Nanobody variants against a wheat ubiquitin-like protease domain

Target, a ubiquitin-like protease family profile domain-containing protein from Triticum (possibly one domain of it): MPVKFSVRLQQMIWNTKEITARFNKSNHLDRKDMIMFPILENIEPEKPVSGNHYWVFNLNIRDKRFEVLDSWRTLDNLVLDKNARLIAATVRSLWEHHYHHSCVVLDKYPLVNIDVPRQNKE
Starting binder, a nanobody of 117 residues: QVQLQESGGGLVQPGGSLRLSCAASGSSIKFSNVGWYRQAPGKQREPVAISLLSYFEDYAEPVKGRFTISRDNAQNKVYLQMNSLKPEDTAVYYCWLLDLATGKDSWGQGTQVTVSS

Backbone model:
């Protein structure tokens, strides 16, 4: 099997596992101001190691929004937008399961782009 | 404890179809990521189809347009519809579930699919 086409599936699986591991019975994430989730994504599938890119999905409880921080892309990029919406759905599902009793409710949090210092895109 | 039981495998001629089923117990697929993996002899297990919280479905390139993953949340079952089967689809197919409440993934024991004339 060519490694490059399976990398996206494996990375999305890995990302959801890592996000899930951040939720446990005792860490009370609903009492934080924000929670940052690093997301690994290969944005050059022909280059399975050098095409890897980290960006940040941030749950901002203080400002009541989901934030995308990517030094290469904005949410105009359809792949980033789709992946960010999947991560938001994952976080909302975990929140419903772990913090359904909390006054912090995520269902109306918008997904927004945060300006960050940019790397030159090749 | 999560248990996954696959069914629906078998011997089929090229161009044929099979529908795999995975019955889950001990976890709700509604709050889970689910998928199908396969392993051919002498090869590493690879993802075939993934369904992430019913928001995202993706497929390995060799099966796009031929295979469809689906869920029945009420019956707690996951399906893989496999059409236009080819000899290279011959493998043991495994159901996979990541329970988002616990962070633990689970695997079925696998069901053999053999595509041969």
């Amino acid at each position: 099997m060519p490694v490059k086409f399976s990398v996206r599936l494996q990375q999305m699986i890995w990302n959801t596992k890592e996000i899930t591991a951040r939720f446990n019975k005792s860490n009370h994430l609903d009492r934080k101001d924000m929670i940052m989730f690093p997301i690994l994504e290969n944005i050059e599938p022909e280059k399975p190691v050098s095409g890897n890119h980290y960006w940040v999905f941030n749950l901002n409880i203080r400002d009541k929004r989901f934030e995308v921080l990517d030094s290469w892309r904005t949410l105009d990029n359809l792949v980033l937008d789709k992946n960010a919406r999947l991560i938001a759905a994952t976080v909302r599902s975990l929140w419903e399961h772990h913090y359904h009793h909390s006054c912090v409710v995520l269902d109306k949090y918008p997904l927004v782009n945060i300006d960050v210092p940019r790397q030159n895109k090749e | 404890q999560v248990q996954l039981q696959e069914s629906g495998g078998g011997l089929v001629q090229p161009g044929g179809s099979l529908r795999l089923s995975c019955a889950a117990s001990g976890s709700s697929i509604k709050f889970s990521n689910v998928g199908w993996y396969r392993q051919a002899p002498g090869k590493q297990r690879e993802p075939v189809a993934i369904s992430l919280l019913s928001y995202f479905e993706d497929y390995a390139e060799p099966v796009k347009g031929r295979f469809t993953i689906s869920r029945d949340n009420a019956q707690n079952k996951v399906y893989l519809q496999m059409n236009s089967l080819k000899p290279e689809d011959t493998a043991v197919y495994y159901c996979w579930l990541l329970d988002l409440a616990t962070g633990k993934d689970s695997w079925g024991q696998g069901t053999q699919v053999t595509v041969s004339s």

Both chains are numbered sequentially from the first residue shown, so the nanobody numbers do not follow an antibody scheme. No laboratory measurements were made: the structures and the binding outcomes below are all computed.

The site is mostly helical. One stretch of the target offers L9 and I13, both greasy, followed by T16 and K17. A second offers K82, L86, A89, S93, L94 and H97. In the starting model, I50 in the binder's CDR2 packed on target L9 and I13, while L52, L53, Y55 and F56 lay along the second stretch. In CDR3, W96 packed on I13, L98 on T16 and K17, and L100 on L94, while D105 formed a salt bridge with K17. N33 in CDR1 hydrogen-bonded to T16. Framework residues, P47 and E61 among them, reached L9 and the target's N-terminal end. Each variant below is compared with the running best at that point.

The first variant was I50→V/L100→V/D105→R. It trimmed two greasy side chains, I50 on target L9 and I13 and L100 on L94, and reversed the charge of D105, the partner of K17. It was predicted to bind more weakly than the start, which stayed the running best. The model did not settle on a dependable placement, so there are no new contacts to interpret. An arginine near K17 would set two positive charges against each other, a plausible cost, but the three swaps cannot be separated.

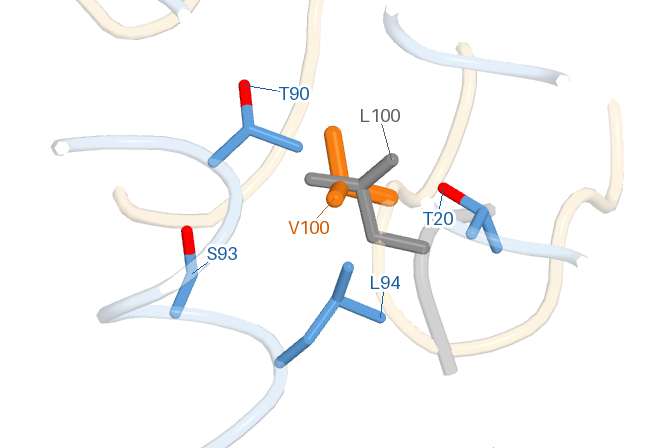
The L100→V swap, with the old binder side chain in gray, the new one in orange and target residues T20, T90, S93 and L94 in blue. The close-ups each come from a single predicted structure, whose polar contacts are dashed; a bond that most other predictions lack is treated as absent in the text.

Next came a single CDR2 swap, L53→V. L53 had packed on target S93. The variant outperformed the start in silico by a large margin, and V53 was carried forward. V53 packed on A89 instead, and the whole binder shifted. K30 gained a salt bridge with target E96, Y37 gained L9, and D58 exchanged L9 for F5, while I50 lost I13. The smaller valine may have let the binder resettle, though this mixed exchange of contacts does not explain so large a gain.

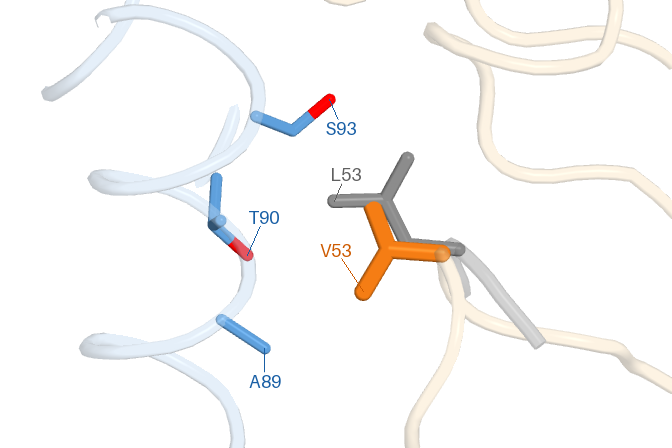
The L53→V swap in CDR2, drawn with target residues A89, T90 and S93.

F56→I/L98→H then changed one residue in CDR2 and one in CDR3. In the shifted pose F56 packed on the aliphatic part of target K82, and L98 on T16 and K17. Computed binding went down, and both swaps were dropped. I56 packed on L86, and H98 on K17 and T20. The binder shifted again: I50 regained I13 and D58 regained L9, but Y37 lost L9, and P47 and I50 lost F5. Isoleucine gives up the flat aromatic face of phenylalanine, which may have hurt, but the pair does not show which swap was responsible.

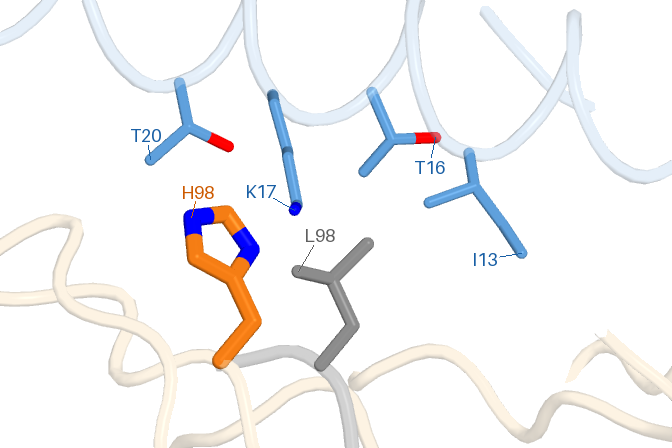
The L98→H swap in CDR3, drawn with target residues I13, T16, K17 and T20.

The next variant, F31→Y/L52→F, paired a CDR1 swap with a CDR2 swap. F31 had packed on target E96 and H97, and L52 on M12 and L86. The pair was superior by the score, a plain predicted gain, and both swaps joined V53 in the running best. Y31 hydrogen-bonded to E96, while F52 spread over L9, M12, I13, T16 and L86. N33 now hydrogen-bonded to T16, and P47 gained Q10 and I13, although the K30 salt bridge with E96 disappeared. The larger aromatic ring covering more of a greasy surface is a likely contributor, but Y31 was never tested alone.

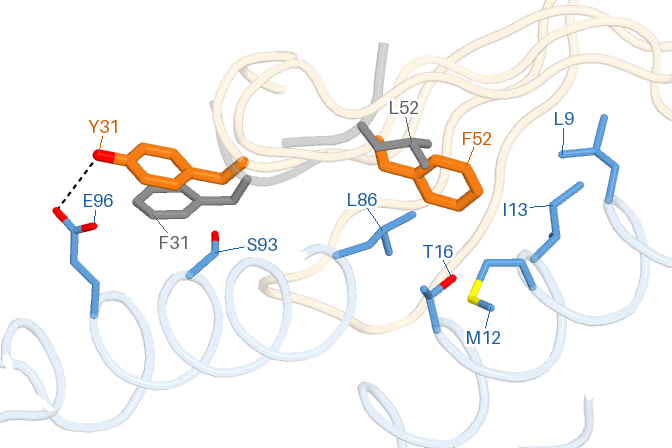
The L52→F and F31→Y swaps, drawn with target residues L9, M12, I13, T16, L86, S93 and E96.

G103→N was tried alone near the end of CDR3, where G103 made only slight contact with target K17 and T20. The prediction hardly moved, and G103 was kept. The N103 side chain hydrogen-bonded to the backbone of K17 and packed on T20. A polar group that leaves water to make such a bond may gain little overall, which would fit the flat result.

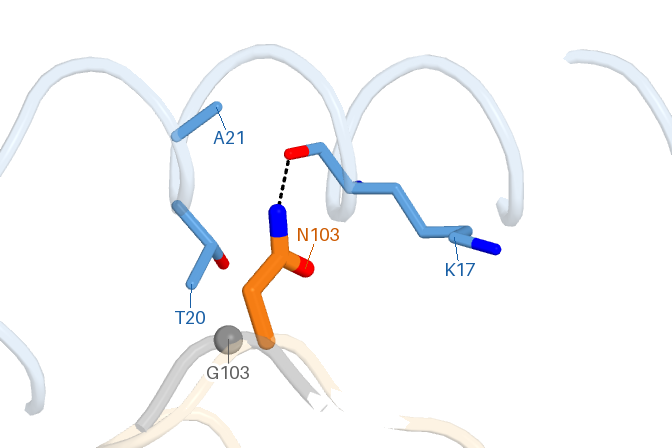
The G103→N swap, drawn with target residues K17, T20 and A21.

Y31→F/F52→W/L100→S touched all three loops. Y31 had bonded to target E96, F52 covered its five-residue patch, and L100 packed on T20 and L94. The variant was predicted to bind far more weakly, and none of it was kept. F31 made only slight contact with H97, W52 lost L9 but kept the rest of the patch, and S100 was left with a hydrogen bond from its backbone to H98. The N33 bond to T16 also vanished. Serine is small and polar, a poor replacement for leucine against L94, but the loss belongs to the three swaps together.

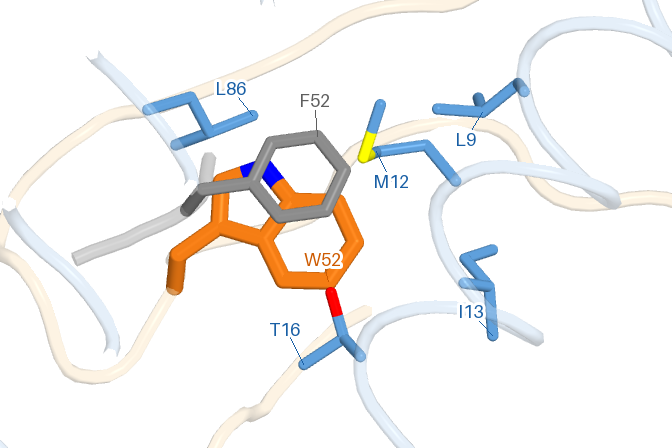
The F52→W swap, drawn with target residues L9, M12, I13, T16 and L86.

D58→E, at the end of CDR2, lengthened an acidic side chain that had packed on target L9. This single swap underperformed in silico, and D58 stayed. E58 packed on M12 and formed a salt bridge with K82, contacts that look favorable on paper. The loss of L9 may matter, but the contacts do not really account for the result.

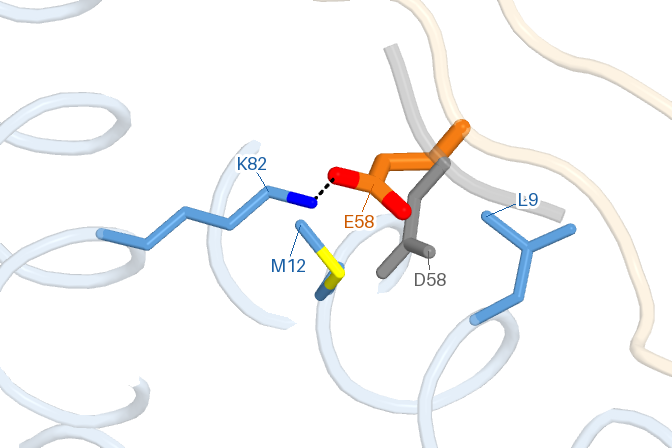
The D58→E swap, drawn with target residues L9, M12 and K82.

I50→V/G103→L combined a trim in CDR2 with a greasy addition in CDR3. I50 packed on target L9 and I13, and G103 was only just within reach of K17 and T20. The pair was inferior by the score, and the running best stood. V50 kept both of its partners, while L103 packed on K17, T20 and A21. Valine fills less space than isoleucine, which may have loosened the packing, though the added leucine could equally be at fault.

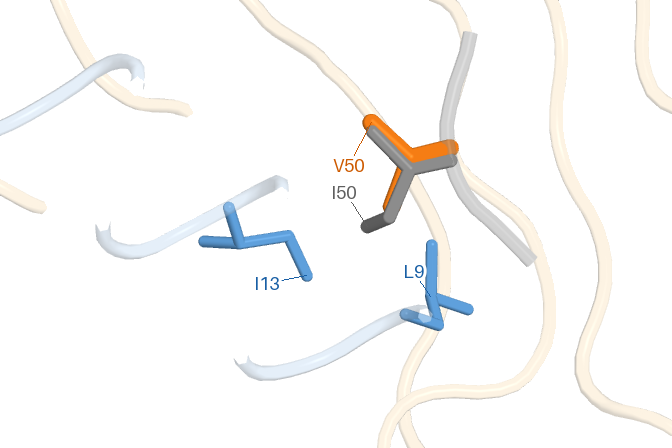
The I50→V swap, drawn with target residues L9 and I13.

I50→L tested the same position alone, again starting from contacts with target L9 and I13. Computed binding dropped sharply, and I50 was retained. L50 kept L9 but lost I13. Its neighbors were disturbed too: F52 lost L9 and I13, and F56 exchanged A89 for K82. Leucine is as large and greasy as isoleucine but branches at a different point, so side-chain shape, rather than greasiness alone, probably matters here.

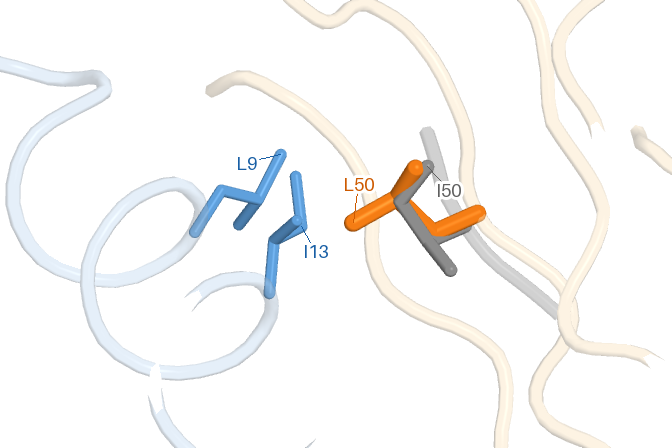
The I50→L swap, drawn with target residues L9 and I13.

F56→I/L98→H/A101→I was next. F56 packed on target R85, L86 and A89, L98 on K17, and A101 on H97. The triple variant came out level with the running best, and nothing was carried forward. I56 reached K82, R85 and L86 but not A89, while H98 and I101 kept the partners of the residues they replaced. L100 exchanged T20 for T90. The largely preserved contacts fit a flat result, though opposing effects could also have canceled.

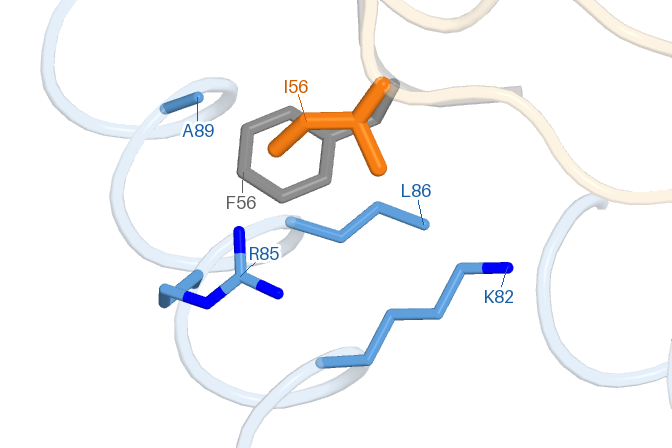
The F56→I swap, drawn with target residues K82, R85, L86 and A89.

F56→I returned with a different partner in F56→I/G103→N. F56 still packed on target R85, L86 and A89, and G103 still sat at the fringe of K17 and T20. This time there was a predicted loss, and both original residues remained. I56 again exchanged A89 for K82, and N103 again bonded to the K17 backbone and packed on T20. Since G103→N alone had been neutral, losing the aromatic ring at 56 is the likelier cost, although the level triple variant before it keeps that in doubt.

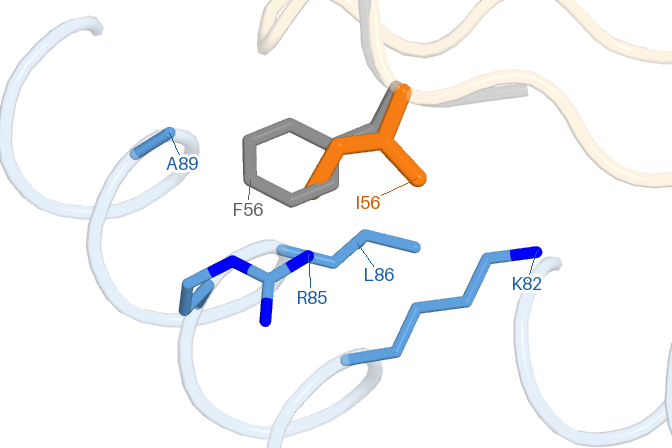
The F56→I swap in the F56→I/G103→N variant, drawn with target residues K82, R85, L86 and A89.

E57→Q removed a negative charge from CDR2. E57 had met target K82 through a hydrogen bond from its own backbone. The score was essentially unchanged, and E57 stayed. Q57 lost that bond and made only slight contact with K82. Since the side-chain charge had made no listed contact, its removal would be expected to matter little.

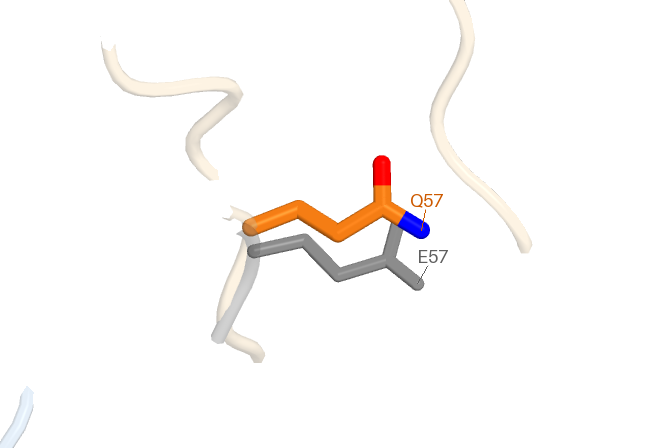
The E57→Q swap, with no target residue close enough to be drawn.

S54→G/L98→H/D105→E changed one CDR2 and two CDR3 residues. S54 only grazed target A89, L98 packed on K17, and D105 held its salt bridge with K17. The variant was predicted to bind more tightly, a plain gain, and all three swaps were carried forward. G54 still only grazed A89, H98 packed on K17 and T20, and E105 kept the salt bridge while also packing on K17. The longer acidic side chain may cover the lysine better, but no single swap can claim the gain.

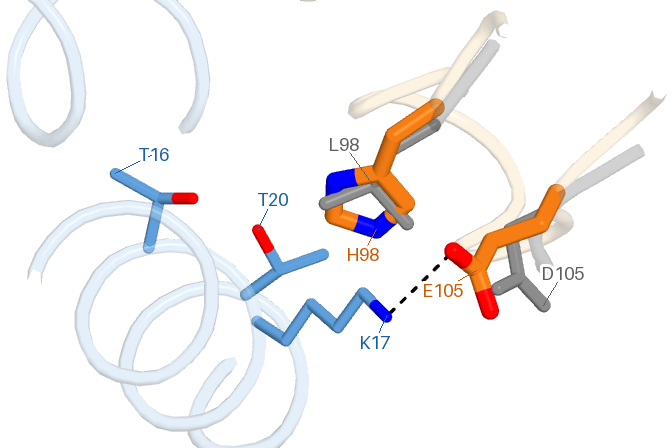
The L98→H and D105→E swaps, drawn with target residues T16, K17 and T20.

I50→F/F52→W/L100→I rebuilt much of the greasy contact surface. I50 packed on target L9 and I13, F52 on its full patch, and L100 on L94. A large predicted loss followed, and all three swaps were rejected. F50 lost I13 and reached F5 instead, W52 lost T16, and I100 packed on T90 and L94 with a hydrogen bond from its backbone to T20. The pose shifted, and N33 lost its bond to T16. Bulkier rings at 50 and 52 may not have fitted the space available, but the variant cannot assign the blame.

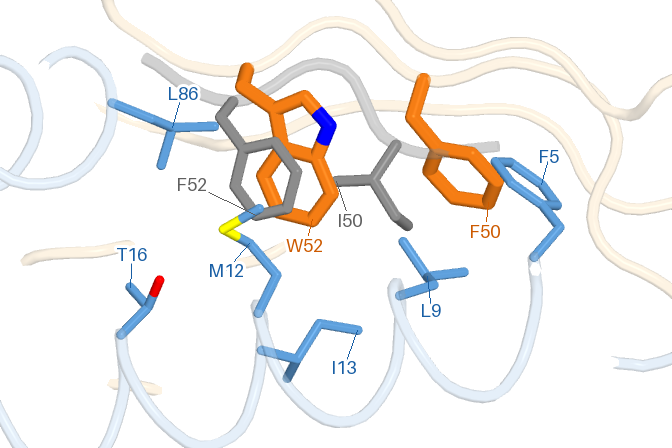
The F52→W and I50→F swaps, drawn with target residues F5, L9, M12, I13, T16 and L86.

F52→L/Y59→L/A101→G made three residues smaller. F52 covered target L9, M12, I13, T16 and L86, Y59 lightly touched L9, and A101 packed on H97. By the score this was far inferior, and the running best was unchanged. L52 kept only L86, and G101 barely reached H97 and H98. L59 made a backbone hydrogen bond to R8, and D58 and E61 formed salt bridges with R8, but N33 lost T16 and E57 lost its bond to K82. The shrunken greasy contact at 52 is a reasonable suspect, and the new charged contacts did not rescue the prediction.

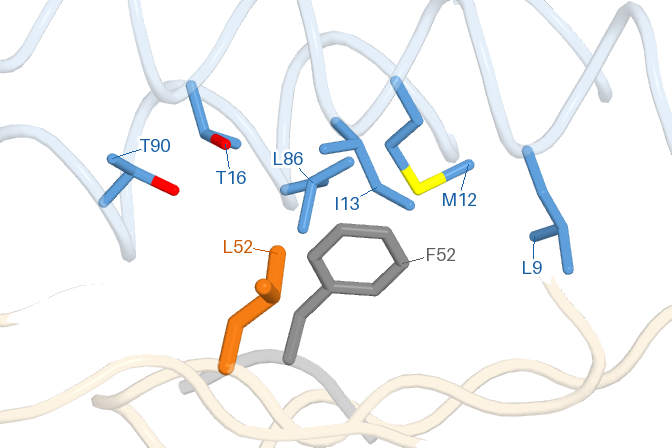
The F52→L swap, drawn with target residues L9, M12, I13, T16, L86 and T90.

G54→V/L100→Y/G103→L added bulk at three places. G54 grazed target A89, L100 packed on L94, and G103 lightly touched T20. Computed binding fell steeply, and none of the swaps survived. V54 had no lasting contact, Y100 packed on T20, T90 and L94, and L103 on T20 and A21. D58 gained L9 and a salt bridge with K82, while E57 lost its backbone bond to K82. The extra bulk may have strained the fit, since more contacts did not mean a better score.

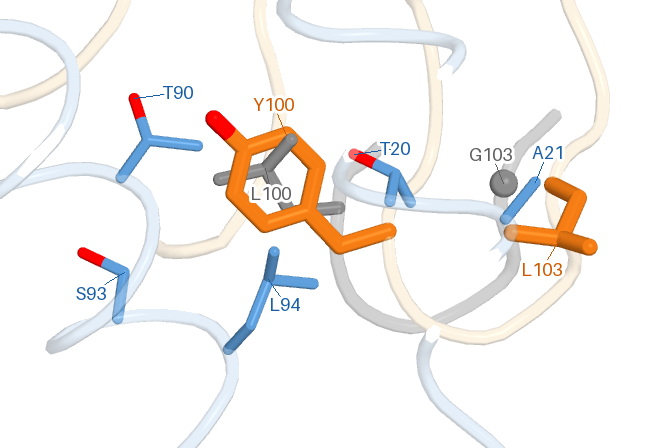
The L100→Y and G103→L swaps, drawn with target residues T20, A21, T90, S93 and L94.

Y59→N/L100→F/G103→R again changed the edge of CDR2 and two CDR3 positions. Y59 lightly touched target L9, L100 packed on L94, and G103 brushed T20. The variant was predicted to bind more weakly, and the running best held. N59 made a backbone hydrogen bond to R8, F100 packed on T90, S93 and L94, and R103 packed on T20 while its side chain bonded to the backbone of A21. D58 gained L9 and a salt bridge with R8, but E57 again lost K82. The contacts, mostly gains, do not explain the loss.

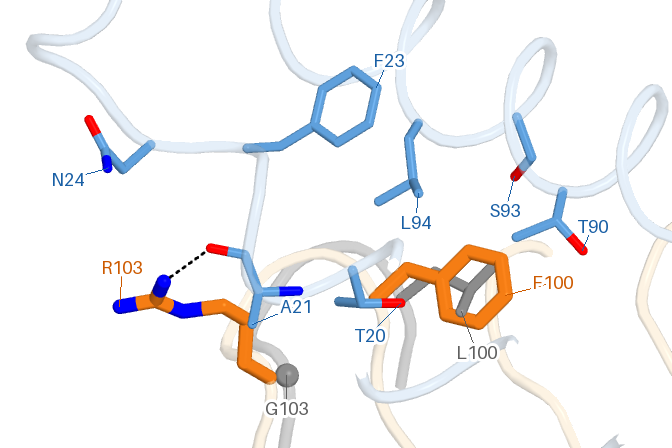
The L100→F and G103→R swaps, drawn with target residues T20, A21, F23, N24, T90, S93 and L94.

The overall best was therefore the S54→G/L98→H/D105→E variant, which also carried L53→V, F31→Y and L52→F. Its predicted gain over the start was large.

Best design: QVQLQESGGGLVQPGGSLRLSCAASGSSIKYSNVGWYRQAPGKQREPVAISFVGYFEDYAEPVKGRFTISRDNAQNKVYLQMNSLKPEDTAVYYCWLHDLATGKESWGQGTQVTVSS

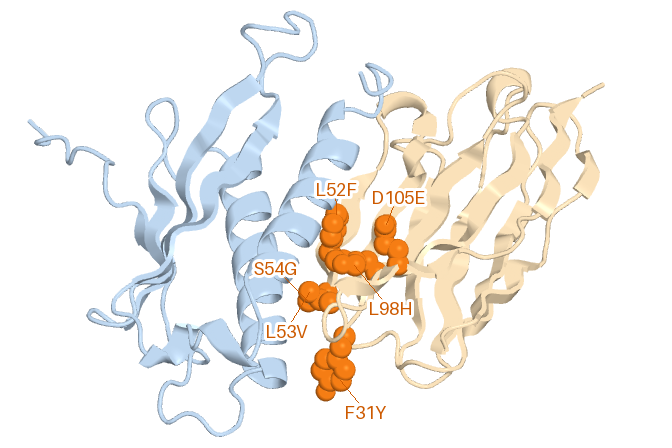
The whole final complex, with the target in pale blue, the binder in pale orange and the side chains that differ from the start shown as orange spheres.

What the predictions favor is a greasy, well-shaped center with an acidic contact at its edge. I50 should stay isoleucine: leucine alone was far worse, and valine and phenylalanine appeared only in losing combinations. Phenylalanine suits position 52, where it spans target L9, M12, I13, T16 and L86; leucine and tryptophan there came only with large losses, always alongside other swaps. V53 has the clearest support of any swap, although it makes no steady contact in the final model. L100, against L94, is best left alone, since valine, serine, isoleucine, tyrosine and phenylalanine all came in losing combinations. F56 is probably worth keeping, with less certainty.

Around target K17, an acidic residue at 105 is favored, and glutamate came with a gain. H98 is acceptable there, but its own effect is unresolved. D58 should not be lengthened to glutamate. G103 tolerated asparagine, while leucine and arginine appeared only in losing groups, so bulk there is a risk. E57 tolerated glutamine. N33 deserves protection: its bond to T16 disappeared in several of the worst variants, though that may be a symptom rather than a cause. Above all, an added hydrogen bond or salt bridge was no guarantee of a better prediction, so new contacts at the rim should not be bought by disturbing the packing around L9, I13 and L86.